Q: The target is indole-3-glycerol phosphate synthase TrpC from Nocardioides.

Target sequence: MSAPQASQPTVLDGIVAGVLEDLALRQETTSEADLRAALADVDPPRDPMPHFRAPGSSVIAEVKRRSPSKGELADIPDPAALAQEYAAGGAGAISVLTEQRRFGGSLADLRAVRAVVDVPVLRKDFIVTEYQLLEARAAGADLALLMAVSLPGERLRRLHDFARELGLTVLLEVHDEEETARAVEVGA

Starting binder: RTREELLEMALEYFKEFEEFMKDIYDDDDEDAADSSFSILEDGGEVFGAFHIPLPKKWRELLEDAPKIPFPEDGDEEVYFVFRFER

Here is the predicted structure of the unmutated complex.
């Protein structure tokens, strides 16, 4: 292993712990009921699949300021403007990091990008709760990432199924053959 | 397609991802460490998504895909989404 990455168990444990601490603060002021009520004002999820099925390669272009393995990657003062450049260049969707401590993202970035692009938008974060999926939809995301390594046992299926009930398209990140088998099992 | 067929396709795609990473990056490259593989399923099909950094030298690999104007000095990352075909 040449450098730490977000999927490594010890790095991932630290990231998820911070995510849960930040999440608890948001839950103090915004309930699940508040998020569900907010969905009435959100456009229906945009479907990325027609673009992904078209001939040729499809690209989801990512807005990302930092990573645990590389530190600061890019100064992005205007994530919406960057996302517009990506969409104009032919990206079929935009990925927006929303994890704050290690990646420098935010839900505010996601909302800003959503407001200015018509292509589908992916919430890229460490999602381990239904609340975070509600947040994604309420902020206007059309896709979400779930990582098999973070979601043992039946948790992967439960969150995947909840995401699909919300209309989200789900990317299932896998790091070995066992996780791949788990992801295929839940996707069916 | 059956569950077993979908699994076989996904595992084949995962192995293609691993081979792609070995062909493109040295074992110690930080870009390899930041890369990952995701799947998505829709309508009985499995799609593979390679998440890779976009280092300057890899702009040539992307020229056969949609022409996205990545900033020259940025370390932007992308997912390539592929569909399994029989």
């Amino acid at each position: 292993m040449s450098a730490p990455q977000a999927s490594q168990p010890t790095v991932l444990d630290g990231i998820v712990a911070g995510v849960l601490e930040d999440l608890a603060l948001r839950q103090e002021t915004t309930s699940e009921a508040d998020l569900r009520a907010a969905l009435a004002d959100v456009d229906p999820p945009r479907d990325p699949m027609p673009h992904f099925r078209a001939p040729g390669s499809s690209v989801i272009a990512e807005v990302k300021r930092r990573s645990p393995s590389k530190g600061e990657l890019a100064d992005i003062p205007d994530p919406a403007a960057l996302a517009q450049e990506y969409a104009a260049g032919g990206a079929g969707a935009i990925s927006v990091l929303t994890e704050q401590r290690r990646f420098g993202g935010s839900l505010a970035d996601l909302r800003a990008v959503r407001a200015v692009v018509d292509v589908p938008v992916l919430r890229k974060d460490f999602i381990v709760t239904e609340y975070q999926l509600l947040e994604a939809r309420a902020a206007g995301a059309d896709l979400a990432l779930l990582m098999a390594v973070s979601l043992p046992g039946e948790r992967l299926r439960r969150l995947h199924d909840f995401a699909r009930e919300l209309g989200l398209t789900v990317l299932l990140e896998v790091h070995d053959e066992e996780e791949t088998a788990r992801a295929v099992e839940v996707g069916a | 397609r059956t569950r077993e067929e979908l699994l076989e396709m996904a595992l084949e795609y995962f192995k293609e991802f691993e081979e792609f990473m070995k062909d493109i990056y040295d074992d110690d490259d930080e870009d390899a460490a930041d890369s990952s593989f995701s799947i998505l399923e829709d309508g009985g099909e499995v799609f593979g998504a390679f998440h890779i950094p976009l280092p300057k030298k890899w702009r040539e690999l992307l020229e056969d895909a949609p022409k996205i104007p990545f900033p020259e000095d940025g370390d932007e990352e992308v997912y390539f989404v592929f569909r399994f075909e029989r």

A: All structures and binding effects here are computed predictions, not measurements.

Q: The first round makes the binder substitutions A65L and E76R. What happens?

A: The predicted effect is positive, and both carry forward. On the binder's third strand, E76 rested against target Y86; R76 also hydrogen-bonds to it and reaches target L82. Loop residue 65 goes from grazing target S57 to having no steady partner. Arginine's long arm and hydrogen-bond donors are the likelier explanation, though the pair is not separated.

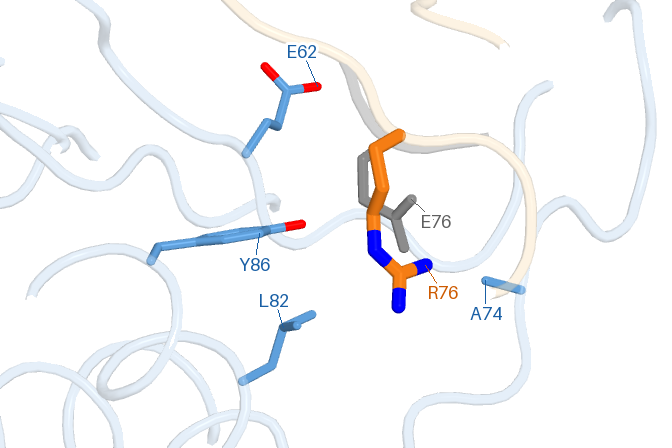
E76R near target L82 and Y86, with the old side chain gray, the new one orange and target residues blue. These views use one predicted model apiece and draw its polar contacts as dashes; the description keeps to bonds found in a majority of the models.

Q: What about S36T, L40F and Y79K?

A: The calculation disfavors them, so they are dropped. On the first strand, T36 and F40 keep their predecessors' target partners. On the third, Y79 paired its backbone with target I60 and lay against I60, L122, K124 and L171. K79 gives all that up and sits near the target's positively charged K64 and K124. Lost packing and charge repulsion plausibly contribute.

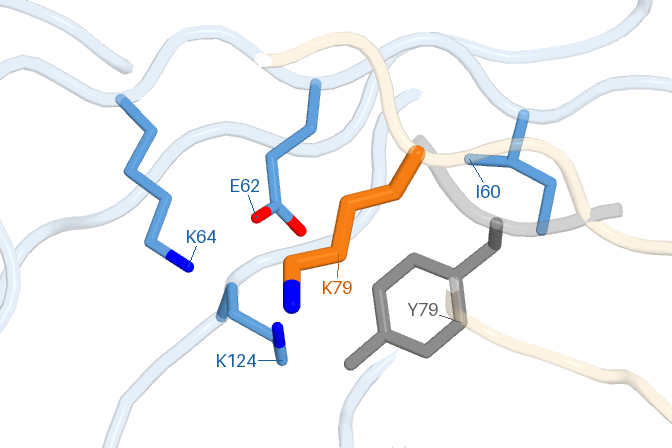
Y79K with target I60, E62, K64 and K124, the old binder overlaid on the new pose.

Q: How does P66L fare?

A: The modelled interaction is about the same, and proline stays. This loop position skims target S57 as proline and target G89 as leucine, so the larger side chain finds little to grip. Binder R76 also loses its packing with target L82 and Y86, without evident cost.

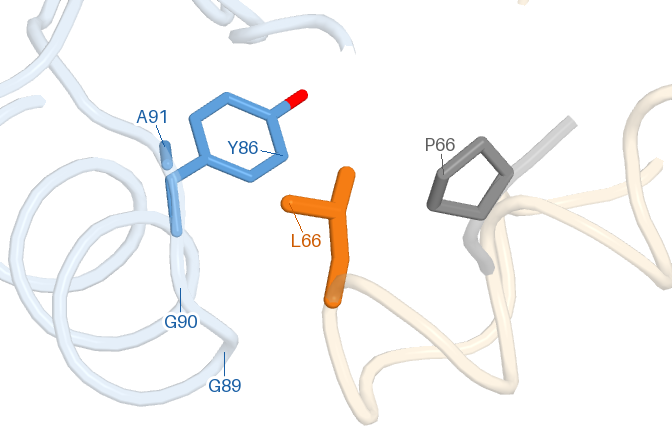
P66L near target G89, G90 and A91, the old binder overlaid on the new pose.

Q: And D31E with F80I?

A: The predicted effect is neutral, and neither is kept. In the second helix, D31's salt bridge to target K70 gives way to a backbone hydrogen bond. On the third strand, F80 leaned on target V59, which the smaller isoleucine only brushes. New salt bridges, from binder D34 to target K64 and binder E77 to target K70, may compensate.

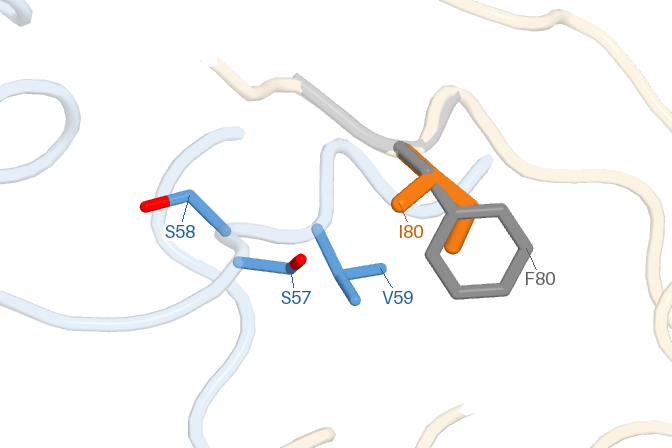
F80I beside target S57, S58 and V59.

Q: What does P53I do?

A: It makes no appreciable difference to the calculation and is set aside. Either residue at this second-strand position hardly reaches target K70, so the extra hydrophobic surface probably goes unused.

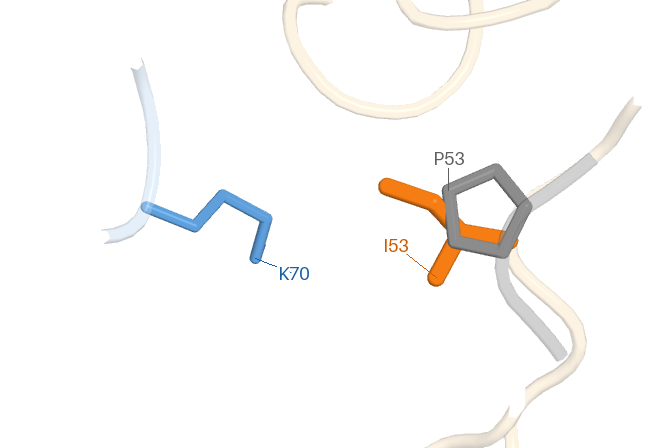
P53I near target K70.

Q: What comes of R76E and R83L?

A: The modelled interaction gets weaker, so both arginines stay. Back as glutamate, binder residue 76 loses target L82 and the hydrogen bond to Y86, which it now only grazes. Loop residue R83 lay against target R53 despite their like charges, whereas leucine has no lasting contact. This fits a useful role for R76, but R83L could share the cost.

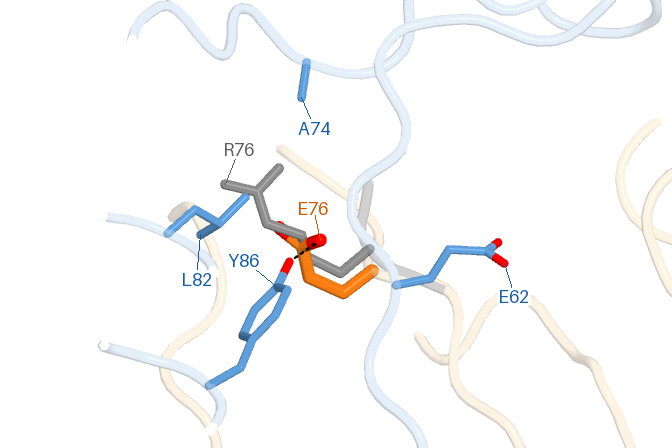
R76E near target L82 and Y86.

Q: How about F14Y with I39K?

A: The predicted effect is strongly negative, and the pair is discarded. In the first helix, Y14 keeps phenylalanine's contacts with target H175, D176 and E177 and adds hydrogen bonds to the target backbone. On the first strand, K39 retains backbone pairing with target L172 and contact with A183 and V184. The contacts alone do not explain so large a drop. One possibility is the cost of putting a charge against those nonpolar side chains, which suit isoleucine.

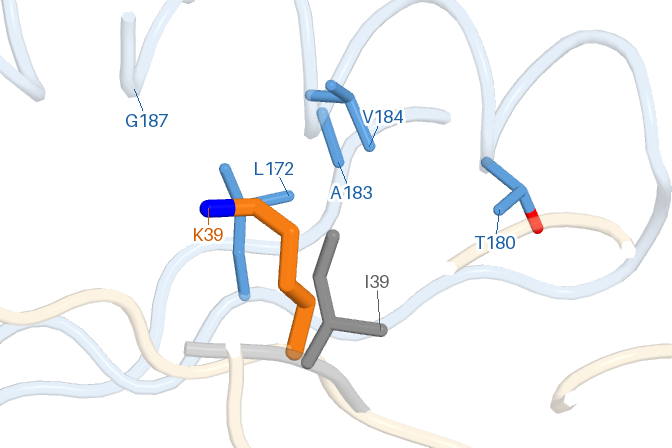
I39K with target L172, A183 and V184.

Q: What is the result of E77D?

A: It is favored by the calculation and joins the best design so far. Both acids at this third-strand position pair their backbone with target E62 and form a salt bridge with target K64. Aspartate also nestles against E62, despite their shared charge. The shorter side chain may hold the salt bridge with less flexibility to lose, though the contacts change too little to be sure.

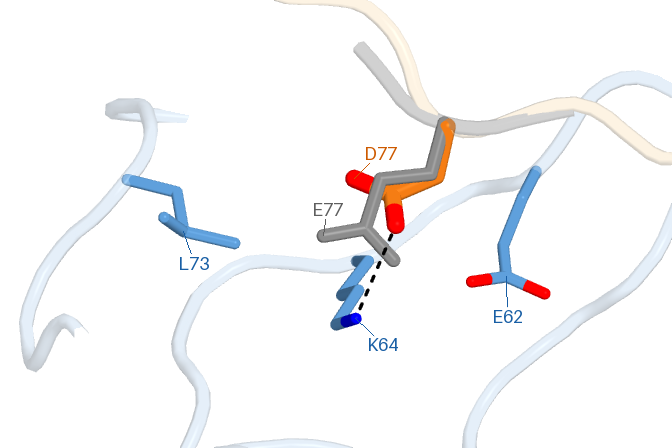
E77D beside target E62 and K64.

Q: What follows from I39R, L40V and Y79W?

A: Together they weaken the modelled interaction and are left behind. R39 keeps the backbone pairing with target L172 but puts a charge against target V184. Shortening binder L40 to valine loses target M49 and F52, leaving L171. W79 keeps tyrosine's packing while its hydrogen bond moves from target K124 to E62. The charge and the reduced hydrophobic cover are reasonable suspects, but neither is isolated.

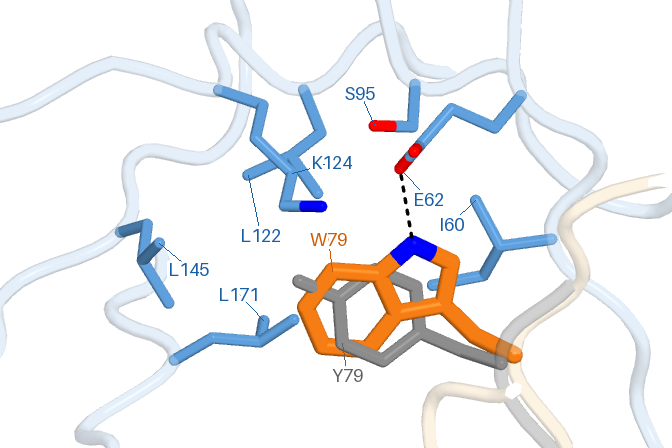
Y79W among target I60, E62, L122, K124 and L171.

Q: And S36T, E41V and D42E?

A: The modelled interaction gets stronger, and all three are adopted. Along the first strand, T36 still meets target E173 and V41 still meets target G187. The longer E42 stays against target M49 but switches its salt bridge from target R53 to R164. That pairing may help, as may the preference of threonine and valine for strands; the credit belongs to the group.

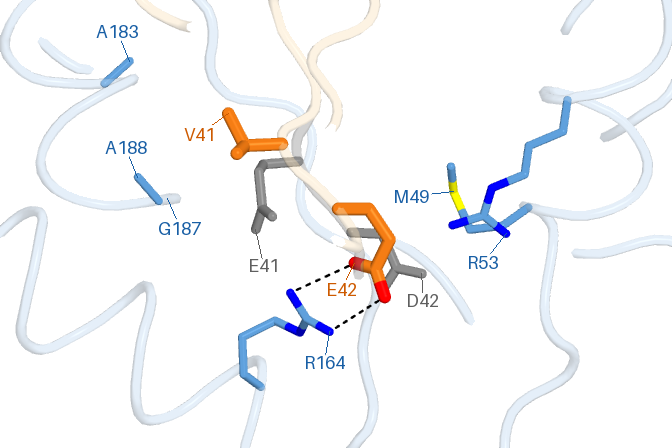
D42E and E41V with target M49, R53, R164 and G187.

Q: What happens with D34A?

A: The predicted effect is negative, so aspartate remains. From the second helix, D34 hydrogen-bonds to S67 and S69 in a target loop. Alanine cannot accept those bonds and scarcely reaches S69. As the only substitution here, it suggests that this polar attachment matters.

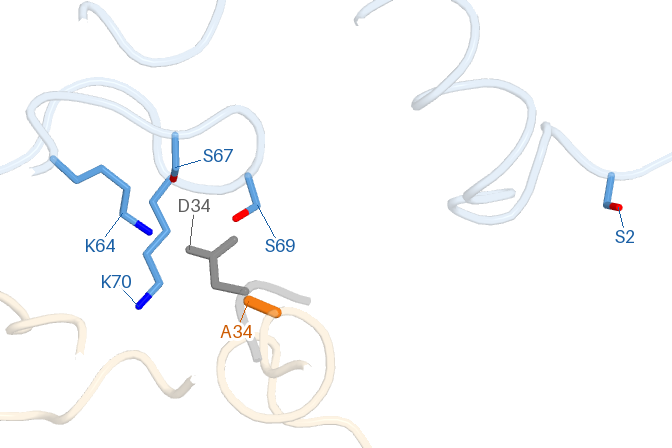
D34A near target S67 and S69.

Q: How does R3E turn out?

A: The calculation is indifferent, and R3 stays. This first-helix arginine forms a salt bridge with target E185. Glutamate puts a like charge there instead, while touching E185 and A188. Tolerance of a charge reversal suggests that the bridge contributes little, perhaps because water screens it.

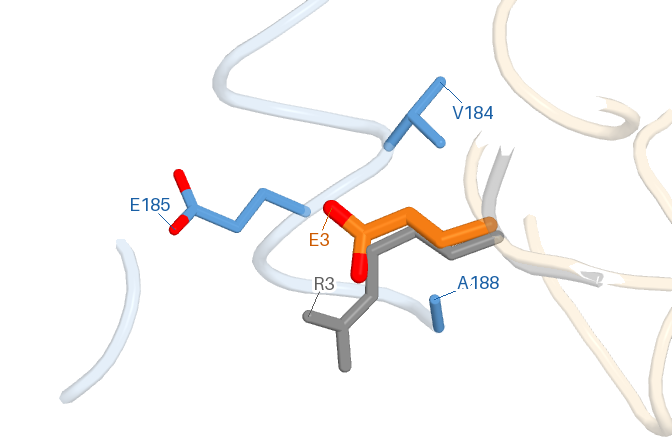
R3E beside target E185 and A188.

Q: What about G43E?

A: The modelled interaction is essentially unchanged, and the substitution is not kept. The loop glycine is only marginally in contact with target R53, while glutamate forms a salt bridge with it. Binder E45 already pairs with R53, so another acid may have little to add.

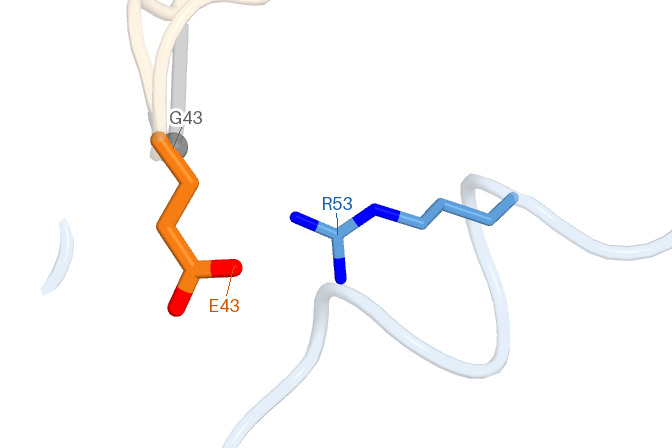
G43E near target R53.

Q: What do V78I and V81I do?

A: The pair is disfavored by the calculation, so both third-strand valines remain. I78 meets target V59 as before. I81 keeps its contacts with target F52 and I60 and its backbone pairing with S58, which it now also presses against. Meanwhile binder L40 shifts from target M49 and T169 to L171. The added bulk may disturb the fit, but the cause is unclear.

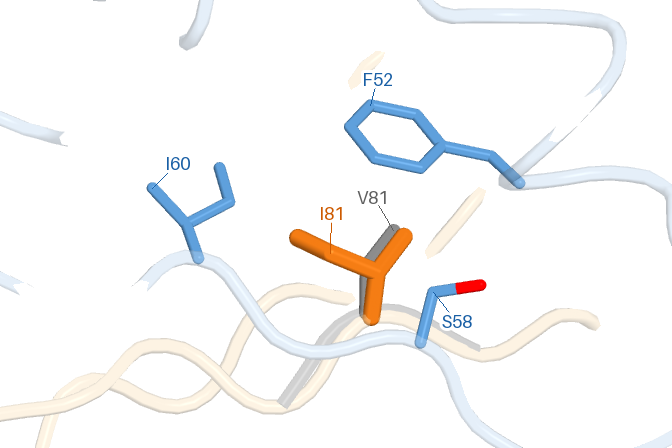
V81I with target F52, S58 and I60.

Q: And V81I combined with D75E and R83K?

A: The predicted effect is about nil, and none carries forward. Loop residue 75 keeps its salt bridge to target K70, and I81 again adds contact with target S58. K83 loses arginine's hold on target R53, including a hydrogen bond to its backbone. So isoleucine at 81 can be tolerated, and the R83 contact appears dispensable in this combination.

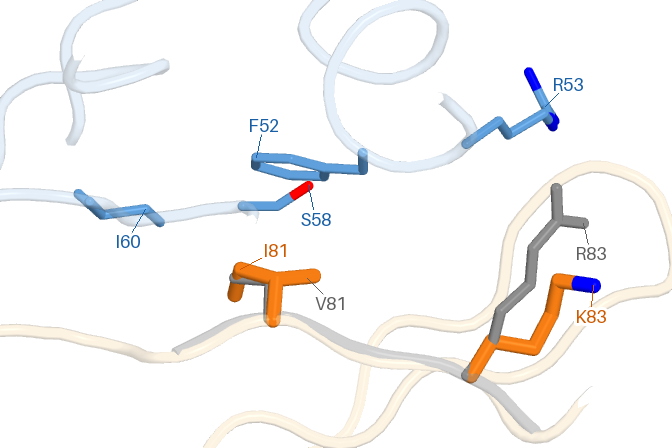
V81I and R83K near target F52, R53, S58 and I60.

Q: What is the outcome of P66L, I68F and V81I?

A: The modelled interaction weakens, and the set is dropped. In the best design so far, loop residue P66 lies against target V59, G90 and A91; leucine keeps only V59. F68 retains target A61 and gains V59, G89 and A91, but loses isoleucine's contact with Y86. I81 behaves as before. Larger side chains may seat this loop less well, although P66L alone was neutral in an earlier design.

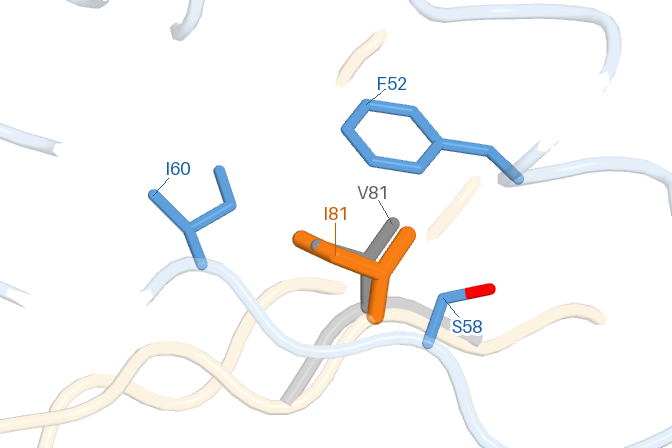
V81I against target F52, S58 and I60.

Q: How do A33V, F37W and E42D fare?

A: Their predicted effect is negative, and none is retained. Residue 33, in the second helix, remains on the fringe of the interface. W37 keeps the backbone pairing with target V174 but loses phenylalanine's packing against it, and binder F14 loses target H175 and E177. D42 returns its salt bridge from target R164 to R53. Tryptophan may fit poorly, or the shorter acid may be less well placed.

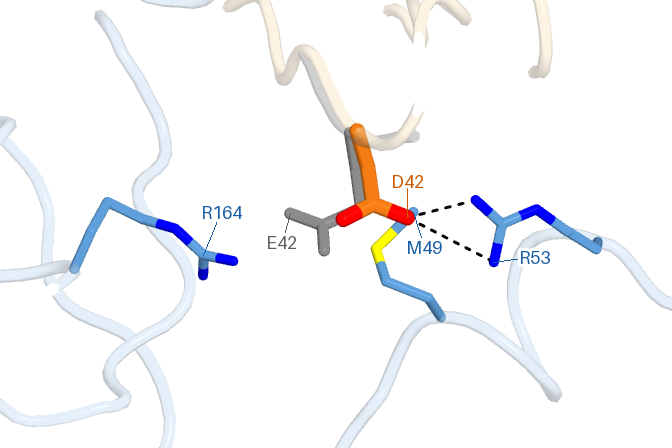
E42D with target M49, R53 and R164.

Q: What does L40I do?

A: The modelled interaction holds about steady, and leucine stays. Isoleucine still covers target M49 and F52, exchanging T169 for L171. A hydrophobic side chain of the same size seems to serve equally well.

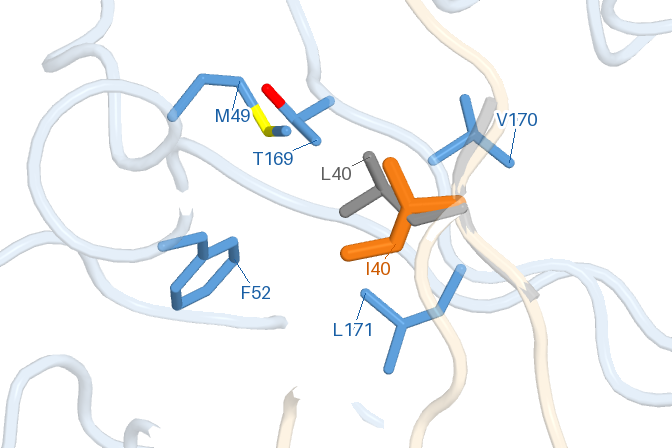
L40I among target M49, F52, T169 and L171.

Q: Which design is best overall?

A: The one from round 10, carrying S36T, E41V, D42E, A65L, E76R and E77D. Its modelled interaction is much stronger than the starting binder's, and its interface is predicted with confidence.

Final binder: RTREELLEMALEYFKEFEEFMKDIYDDDDEDAADSTFSILVEGGEVFGAFHIPLPKKWRELLEDLPKIPFPEDGDRDVYFVFRFER

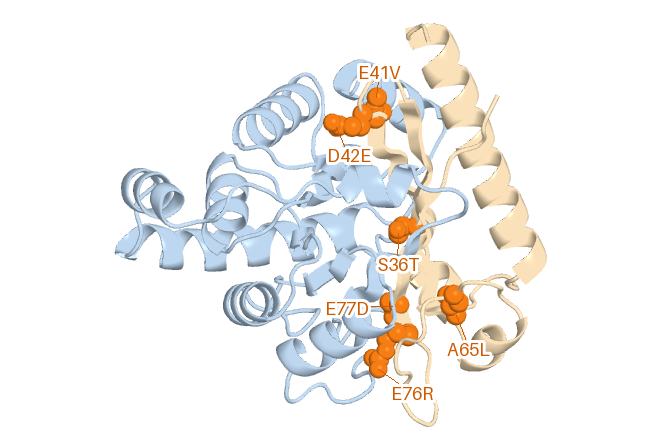
The whole final complex, with the target pale blue, the binder pale orange and side chains that differ from the start as orange spheres.

Q: What does this target want from a binder?

A: The predictions favor strands that pair backbone to backbone with the target: binder F37 and I39 with target V174 and L172, and binder D77, Y79 and V81 with target E62, I60 and S58. Around them, the best design places leucine at 40 against target M49 and F52, with isoleucine an equal substitute, and tyrosine at 79 against target I60, L122 and L171. Binder L7, L11 and F14 cover the target's surface from H175 to V184, while P66 and I68 seat a loop near target Y86 and G90.

Among polar residues, the clearest preferences are aspartate at 34, for target S67 and S69, and aspartate at 77, beside target K64. Arginine at 76, for target Y86, and glutamate at 42, for target R164, are favored as parts of combinations.

The predictions caution against removing the hydrogen bonds at 34 and, with less certainty because the substitutions came in groups, against positive charge at 39 or 79, a smaller side chain at 40, and extra bulk at 37, 68 or 78. Salt bridges from binder positions 3 and 43 make little predicted difference.